# Designing a minibinder against a Thiomicrorhabdus host attachment protein

The target was a host attachment protein from Thiomicrorhabdus, possibly just one domain of it.

Target sequence: MSTIGYAILVDLGNMKVFSINKSTQSSISLQTYQLEENFESLAKISQIYTDKAGDFSNSVSDVGSSYENKSDIEIKNRSIDHLGEFINEFASNHKGKLYLAASAPIHTKVSDKLSSQTKEKICKFLSKDLTKQKTDKVIGAFGLA

Starting binder: SILEKYIERAVEAMNNLEDEKAKSLIIEAKRNGVSLEDVEEATAYIFAPGGEDREEVLALIRQ

Backbone model:
């Protein structure tokens, strides 16, 4: 069993990281990567999600209100910045290819935060929110078999 | 707007791994009178810029 790369799935308020493992029989599996280890950017991301667990929970008002308060906008922007920083830090600390998925509302903003070195490692960058999908579906979406 | 509804449905389809449905919805939006410029911009949002799915849809809506 060898690690051939990593999958990072992101949406505002949700992130999942997997190592992509390949058996000697070429079978692909995703193993949850432990996010609580020693990444400085991970601590910042964890703090943001903890701080706003109740504030971001809800169906966005569909009553025609496009108004967001200043705190929500600020948290969203910091979250996108920290996601980009995390992905760059992760890529610099791990060998192998990256498979990314980011929801449509944040995909371009996250992509714009990635360094050229990180982008060189990316095999696929899907505009999809896969954070709630089963790992079988994630493997299929990335074309890993 | 009409386009916004098509975009919402296409994004949901992409999240559900129904990529062909997402492409069909955007082609339908163009057929129903949404301008080429607006549909082109929507494809960059839905399929990511420079992606293979986006180029496929662009080829169909541009004739």
């Amino acid at each position: 069993m060898s690690t051939i790369g990593y999958a990072i799935l992101v949406d505002l308020g949700n992130m999942k990281v997997f190592s992509i493992n390949k058996s000697t029989q070429s079978s692909i599996s995703l193993q949850t990567y432990q996010l609580e280890e020693n990444f400085e950017s991970l601590a910042k991301i964890s703090q943001i999600y903890t701080d706003k667990a109740g504030d971001f929970s809800n169906s966005v008002s569909d009553v025609g209100s496009s108004y967001e308060n200043k705190s929500d906008i600020e948290i969203k922007n910091r979250s996108i910045d920290h996601l980009g920083e995390f992905i760059n830090e992760f890529a610099s600390n791990h060998k192998g290819k990256l498979y990314l998925a980011a929801s449509a509302p944040i995909h371009t903003k996250v992509s714009d935060k990635l360094s050229s070195q990180t982008k060189e490692k990316i095999c696929k960058f899907l505009s999809k929110d896969l954070t709630k999908q089963k790992t079988d579906k994630v493997i299929g979406a990335f074309g890993l078999a | 707007s009409i386009l916004e509804k098509y975009i919402e449905r296409a994004v949901e389809a992409m999240n559900n791994l129904e990529d062909e449905k997402a492409k069909s919805l955007i082609i339908e939006a163009k057929r129903n009178g949404v301008s080429l410029e607006d549909v082109e911009e929507a494809t960059a949002y839905i399929f990511a810029p420079g992606g293979e799915d986006r180029e496929e849809v662009l080829a169909l809506i541009r004739q």

All structures and outcomes here are computer predictions, and none was measured.

## The binder's helices and loops

Step 1 changed binder Val11 to Ser, Asp19 to Tyr and Tyr45 to Asp, and the design ranked far worse. Val11 had rested on target Ala104, Tyr45 had covered Ala104 and Pro105, and Asp19 had formed a salt bridge with Lys128. Nonpolar packing and a charge pair were removed together, and no reliable binding mode remained.

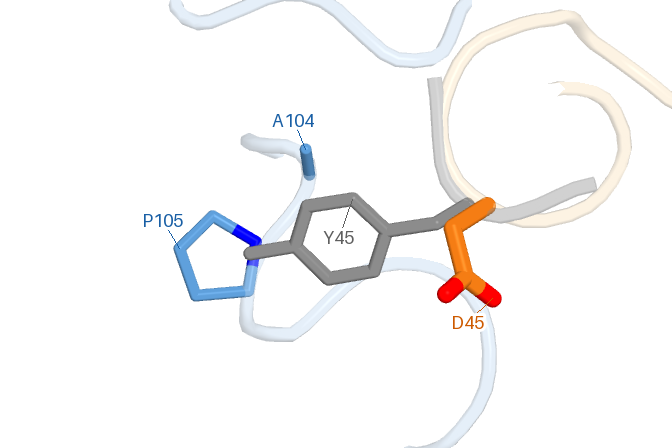
Binder Tyr45 to Asp, overlaid on the earlier pose by target Ala104 and Pro105, with the old side chain gray, the new one orange and target residues blue. In every panel, a dashed line is a polar contact in that particular model; the text goes by what most predictions agree on, which may be fewer bonds.

Step 2 combined Met14 to Phe, Leu17 to Phe and Phe47 to Tyr, and predicted binding was greatly reduced. Met14 and Leu17 had both lain against target Lys128, with Leu17 also reaching Lys137 and Ala141, while Phe47 only grazed Ser127. The complex became uncertain, perhaps because rigid rings fitted poorly, though no single substitution could be blamed.

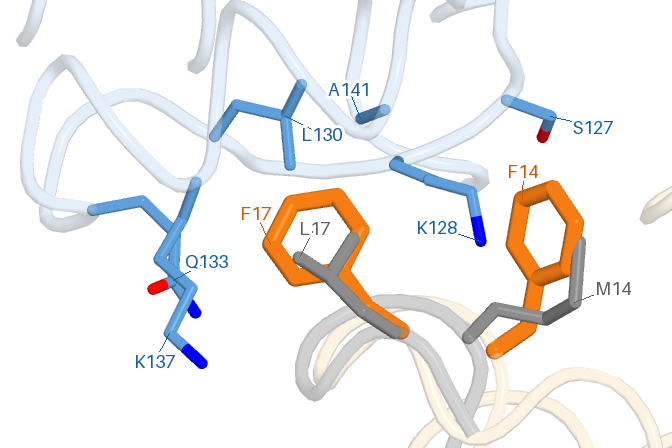
Leu17 to Phe and Met14 to Phe, overlaid near target Lys128, Lys137 and Ala141.

In step 3, Leu17 to Trp alone underperformed badly in silico. With no convincing placement left, the likely reading was that the large indole could not fit where leucine had nestled among target Lys128, Lys137 and Ala141.

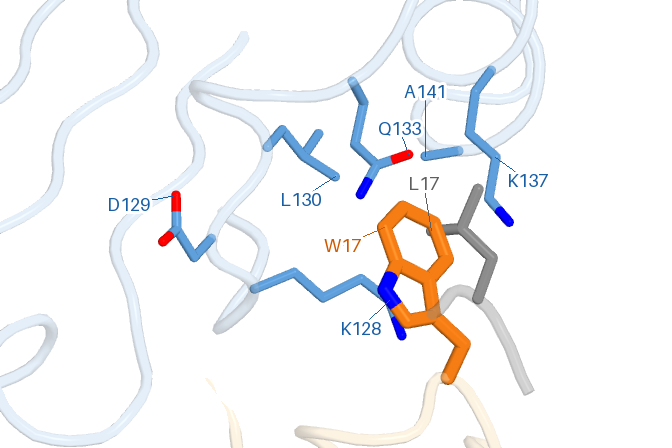
Leu17 to Trp near target Lys128, Gln133, Lys137 and Ala141.

Step 4, Phe47 to Tyr, ranked worse. This loop residue lost its faint touch on target Ser127, and the added hydroxyl found no lasting partner on the target. So small a contact explained little of the decline.

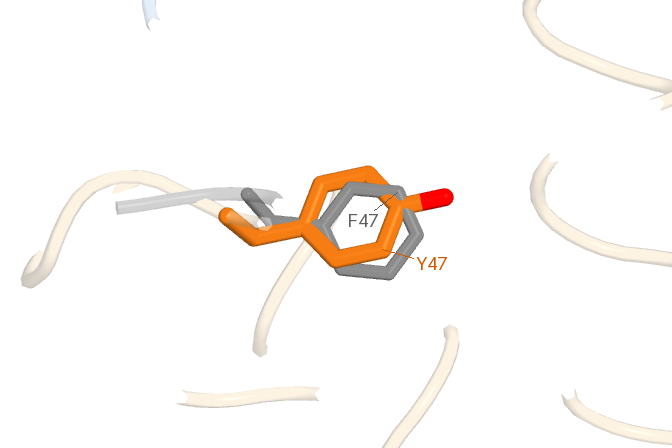
Phe47 to Tyr, with no target residue near enough to draw.

## Around target Ser127 and Lys128

Step 5 brought Ile46 to Val, Ala48 to Glu and Ala59 to Arg, and the result was predicted to bind more tightly. Ile46 had only brushed target Ser127, whereas Val46, at the end of helix 3, hydrogen bonded to it through its own backbone. Ala48 had skimmed His107 and Ser127; Glu48 lay against Leu126 and Ser127 and hydrogen bonded to the Ser127 backbone. Position 59 had no lasting target contact either way. Better anchoring on this target strand plausibly helped, although the individual contributions were not separated. All three were carried into the new running best.

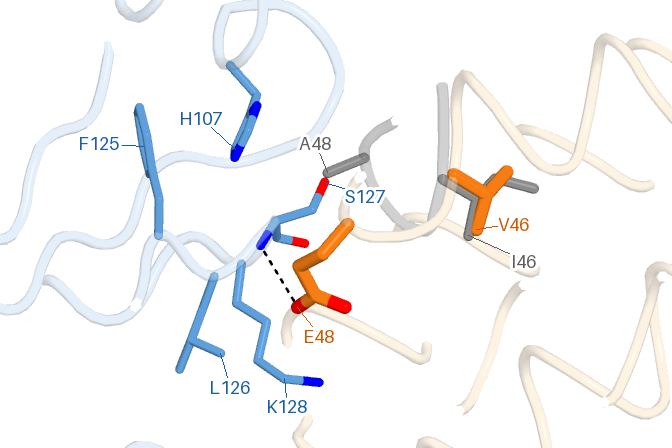
Ala48 to Glu and Ile46 to Val beside target His107, Leu126 and Ser127.

Step 6 made Val11 to Ile, Met14 to Gln and Glu48 to Pro, giving a design expected to be a much weaker binder. Ile11 reached target Pro105 as well as Ala104. However, Gln14 kept only its backbone hydrogen bond to Lys128 without methionine's packing, and Pro48 lost both Leu126 and the bond to Ser127. Binder Tyr45 also slipped off Ala104.

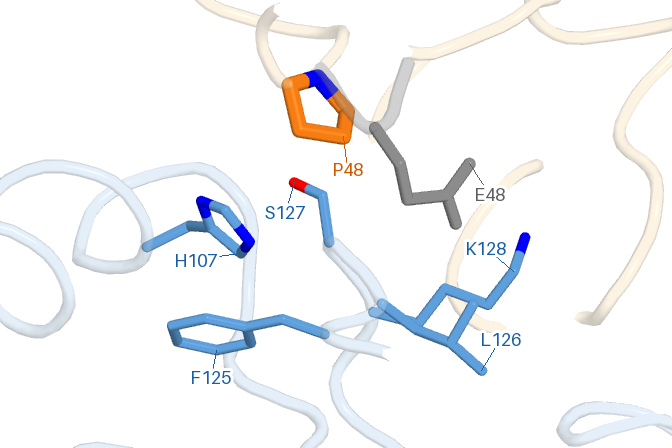
Glu48 to Pro beside target Leu126 and Ser127.

With Asp19 to Leu in step 7, predicted binding fell sharply. Leucine is uncharged and could not replace the salt bridge from helix 2 to target Lys128. The binder no longer docked convincingly, suggesting that this charge pair helped position it.

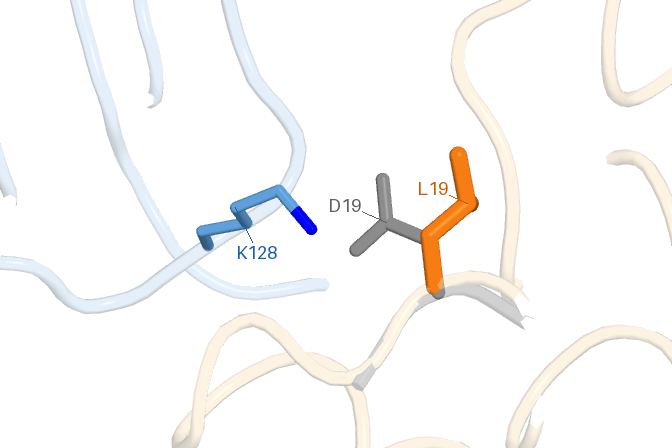
Asp19 to Leu, overlaid next to target Lys128.

Step 8, Phe47 to Glu, ranked far worse and left the complex unresolved. The slight contact with target Ser127 hardly accounted for that. Since tyrosine had also underperformed, a nonpolar ring here may have supported the binder's own loop.

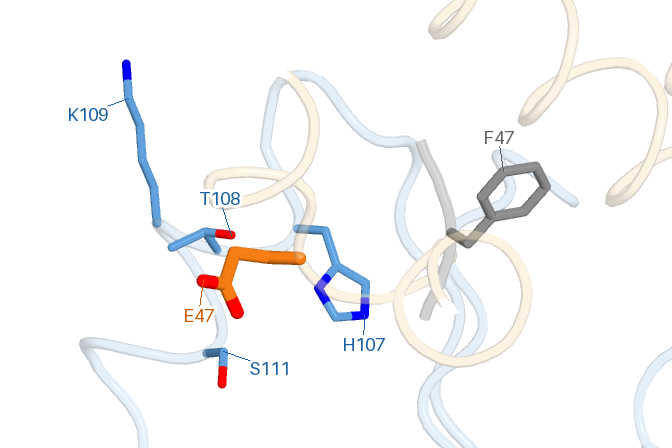
Phe47 to Glu, overlaid near target His107, Thr108, Lys109 and Ser111.

Step 9 introduced Val11 to Arg, Met14 to Gln and Glu48 to Ser, and was predicted to bind far more weakly. It put a long charged chain by target Ala104, a polar amide by Lys128 and a much shorter side chain by Leu126 and Ser127. Any of these could have cost the binder its defined position.

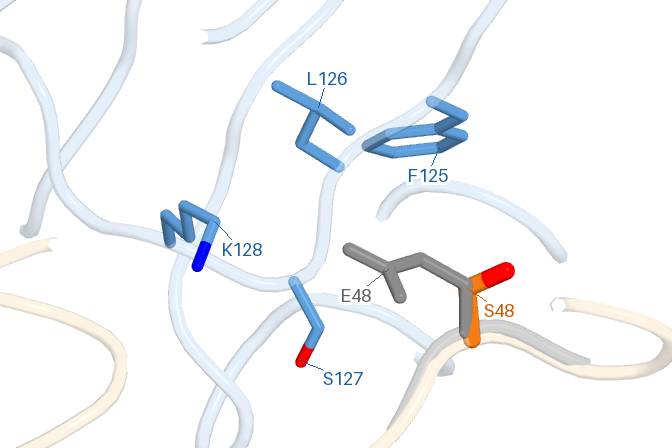
Glu48 to Ser, overlaid beside target Leu126 and Ser127.

## Helix 1 and the loop after it

In step 10, Leu17 to His strongly underperformed the running best in silico. Leucine by then touched target Lys128, Gln133 and Lys137, while histidine gave no dependable complex. Together with the tryptophan result, this suggested that a compact aliphatic group suited the hydrocarbon stems of these side chains better than a ring.

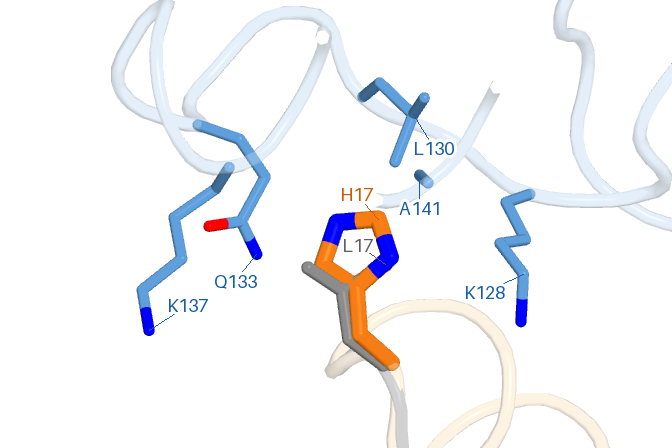
Leu17 to His, overlaid among target Lys128, Gln133 and Lys137.

Step 11, Glu8 to Arg, ranked better and was kept in the running best. Neither residue made a persistent contact with the target, so contacts did not explain the gain. The charge reversal may have altered longer-range electrostatics or interactions within the binder.

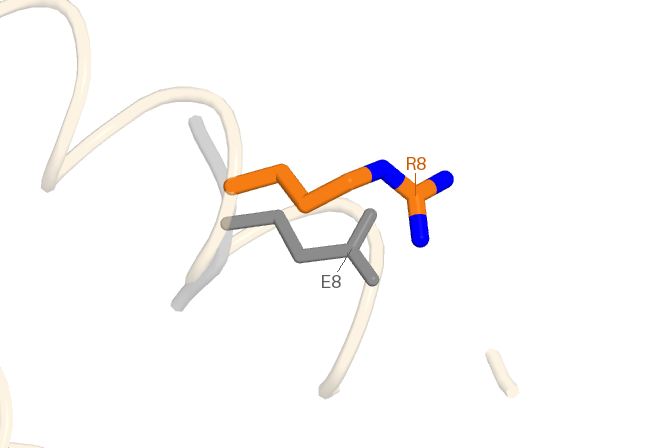
Glu8 to Arg, with no target residue within drawing range.

Asn15 to Phe, in step 12, was expected to be a far weaker binder. Asn15 had sat against target Asp129 and hydrogen bonded to its backbone, while its own backbone bonded to Gln133. A phenyl ring cannot supply the amide's hydrogen bond, and no trustworthy arrangement emerged.

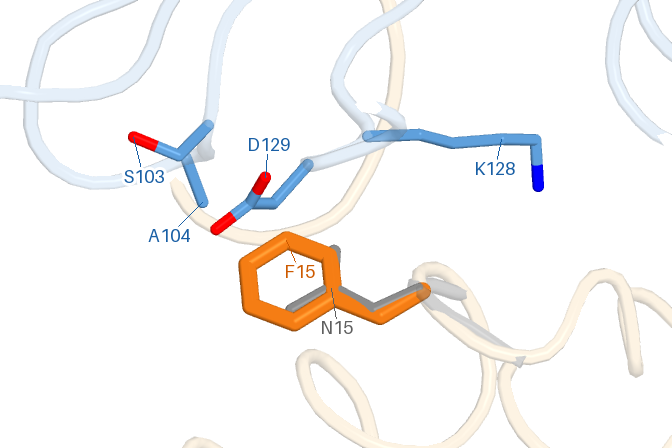
Asn15 to Phe, overlaid near target Ser103, Lys128 and Asp129.

Step 13 tried Asn15 to Tyr, and predicted binding was again heavily reduced, with the docking just as uncertain. Tyrosine can hydrogen bond, but its hydroxyl sits at the far end of a bulky ring. The backbone of target Asp129 apparently called for a short polar partner.

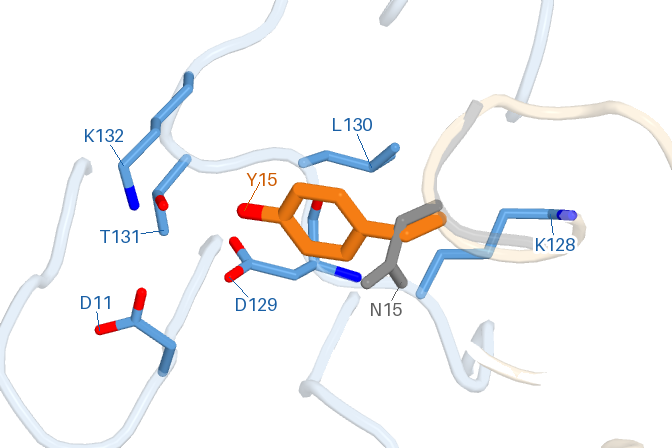
Asn15 to Tyr, overlaid near target Lys128, Asp129 and Leu130.

## The target strand and the Ala104 loop

Step 14 made Glu48 to Pro on its own, and it ranked far worse. Proline still touched target Ser127 but lost the hydrogen bond to its backbone and the packing on Leu126. Binder Pro49 also left target His107, while binder Asn15 gained a bond to Ser103. Proline lacks glutamate's reach and carboxylate and restricts the backbone, which probably loosened this loop's hold.

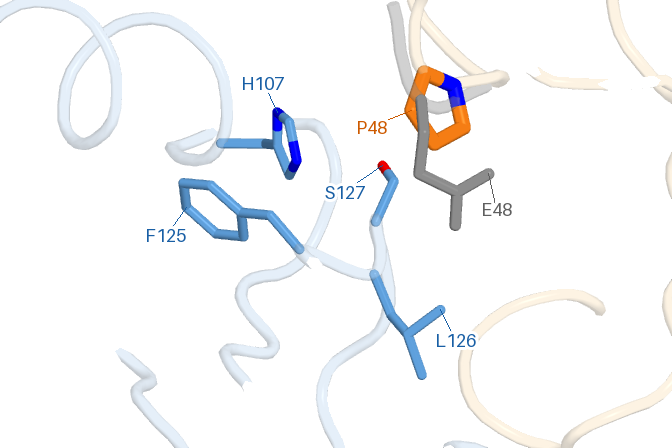
Glu48 to Pro near target His107, Leu126 and Ser127.

In step 15, Val11 to Ile outperformed the running best in silico and was carried forward. With one more carbon, the side chain covered target Pro105 as well as Ala104, probably filling out this small nonpolar patch. Binder Asn15 gained the Ser103 bond and Pro49 left His107, but both shifts had also occurred in step 14, making them weaker explanations. The benefit of Ile11 had evidently been masked by its companions in step 6.

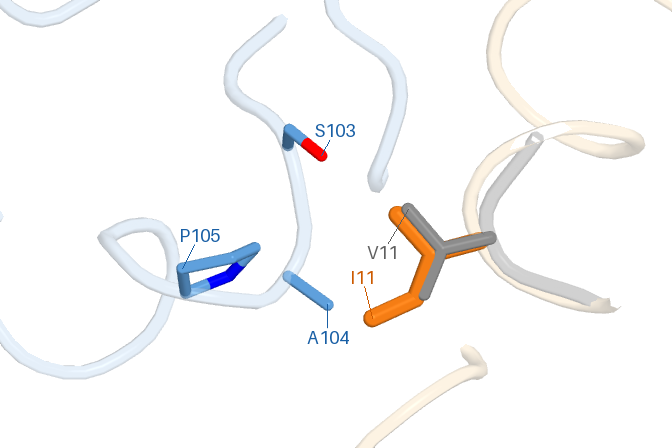
Val11 to Ile against target Ser103, Ala104 and Pro105.

Step 16 combined Leu17 to Ile, Asp19 to Glu and Glu48 to Leu, and was predicted to bind much more weakly, with no credible complex. The first two substitutions kept the chemistry but changed the branching or reach around target Lys128. The third removed the group that bonded to Ser127. Their effects could not be told apart.

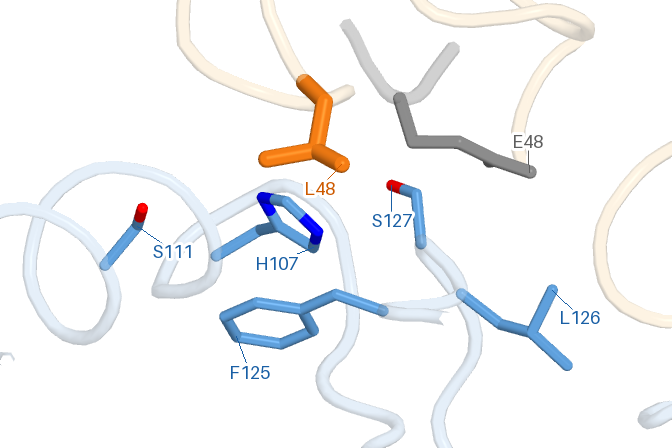
Glu48 to Leu, overlaid near target His107, Leu126 and Ser127.

Step 17, Val46 to Leu, ranked far worse. The backbone bond to target Ser127 survived and binder Tyr45 gained contact with Pro105, but binder Met14 lost its backbone bond to Lys128. The larger side chain may have nudged helix 1 out of alignment.

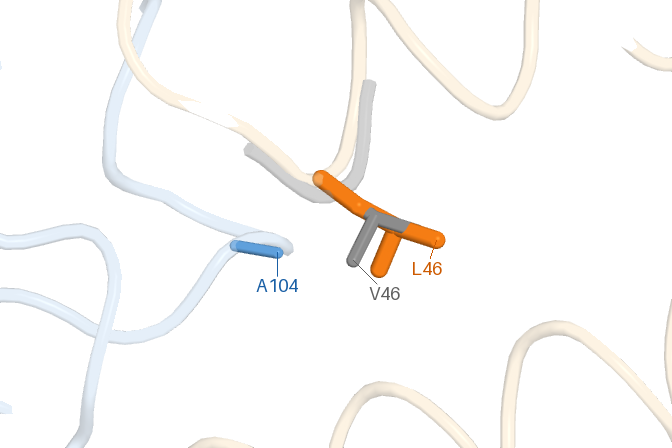
Val46 to Leu near target Ala104.

## The interface as a whole

The best design came from step 15 and carried Glu8 to Arg, Val11 to Ile, Ile46 to Val, Ala48 to Glu and Ala59 to Arg. It ranked far better than the start, with a confidently predicted interface.

Final binder: SILEKYIRRAIEAMNNLEDEKAKSLIIEAKRNGVSLEDVEEATAYVFEPGGEDREEVLRLIRQ

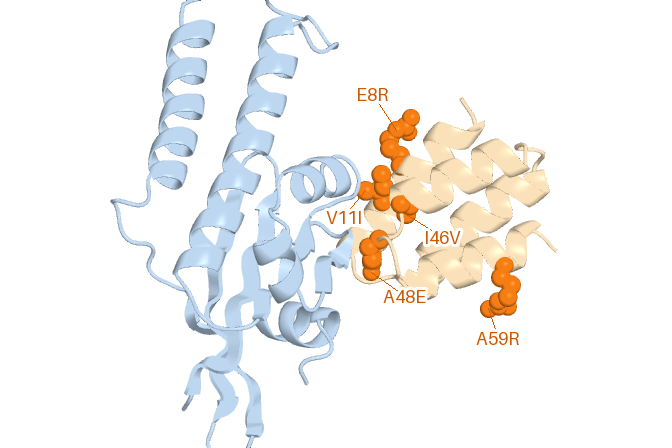
The final complex, with the target pale blue, the binder pale orange and the changed side chains as orange spheres.

The predictions favored nonpolar cover for target Ala104 and Pro105, led by binder Ile11, with Tyr45 also on Ala104. Around target Lys128, they favored Leu17 for packing and Asp19 for the salt bridge; Met14 also packed and hydrogen bonded there, though it was never varied alone. The loop carrying Asp129 suited the small amide of Asn15, and the strand at Leu126 and Ser127 suited compact Val46 with hydrogen-bonding Glu48. Arg8 and Phe47 were preferred despite little or no direct contact.

The predictions argued against rings at binder positions 15 and 17, loss of the negative charge at 19, leucine at 46, added polarity at 47 and proline at 48.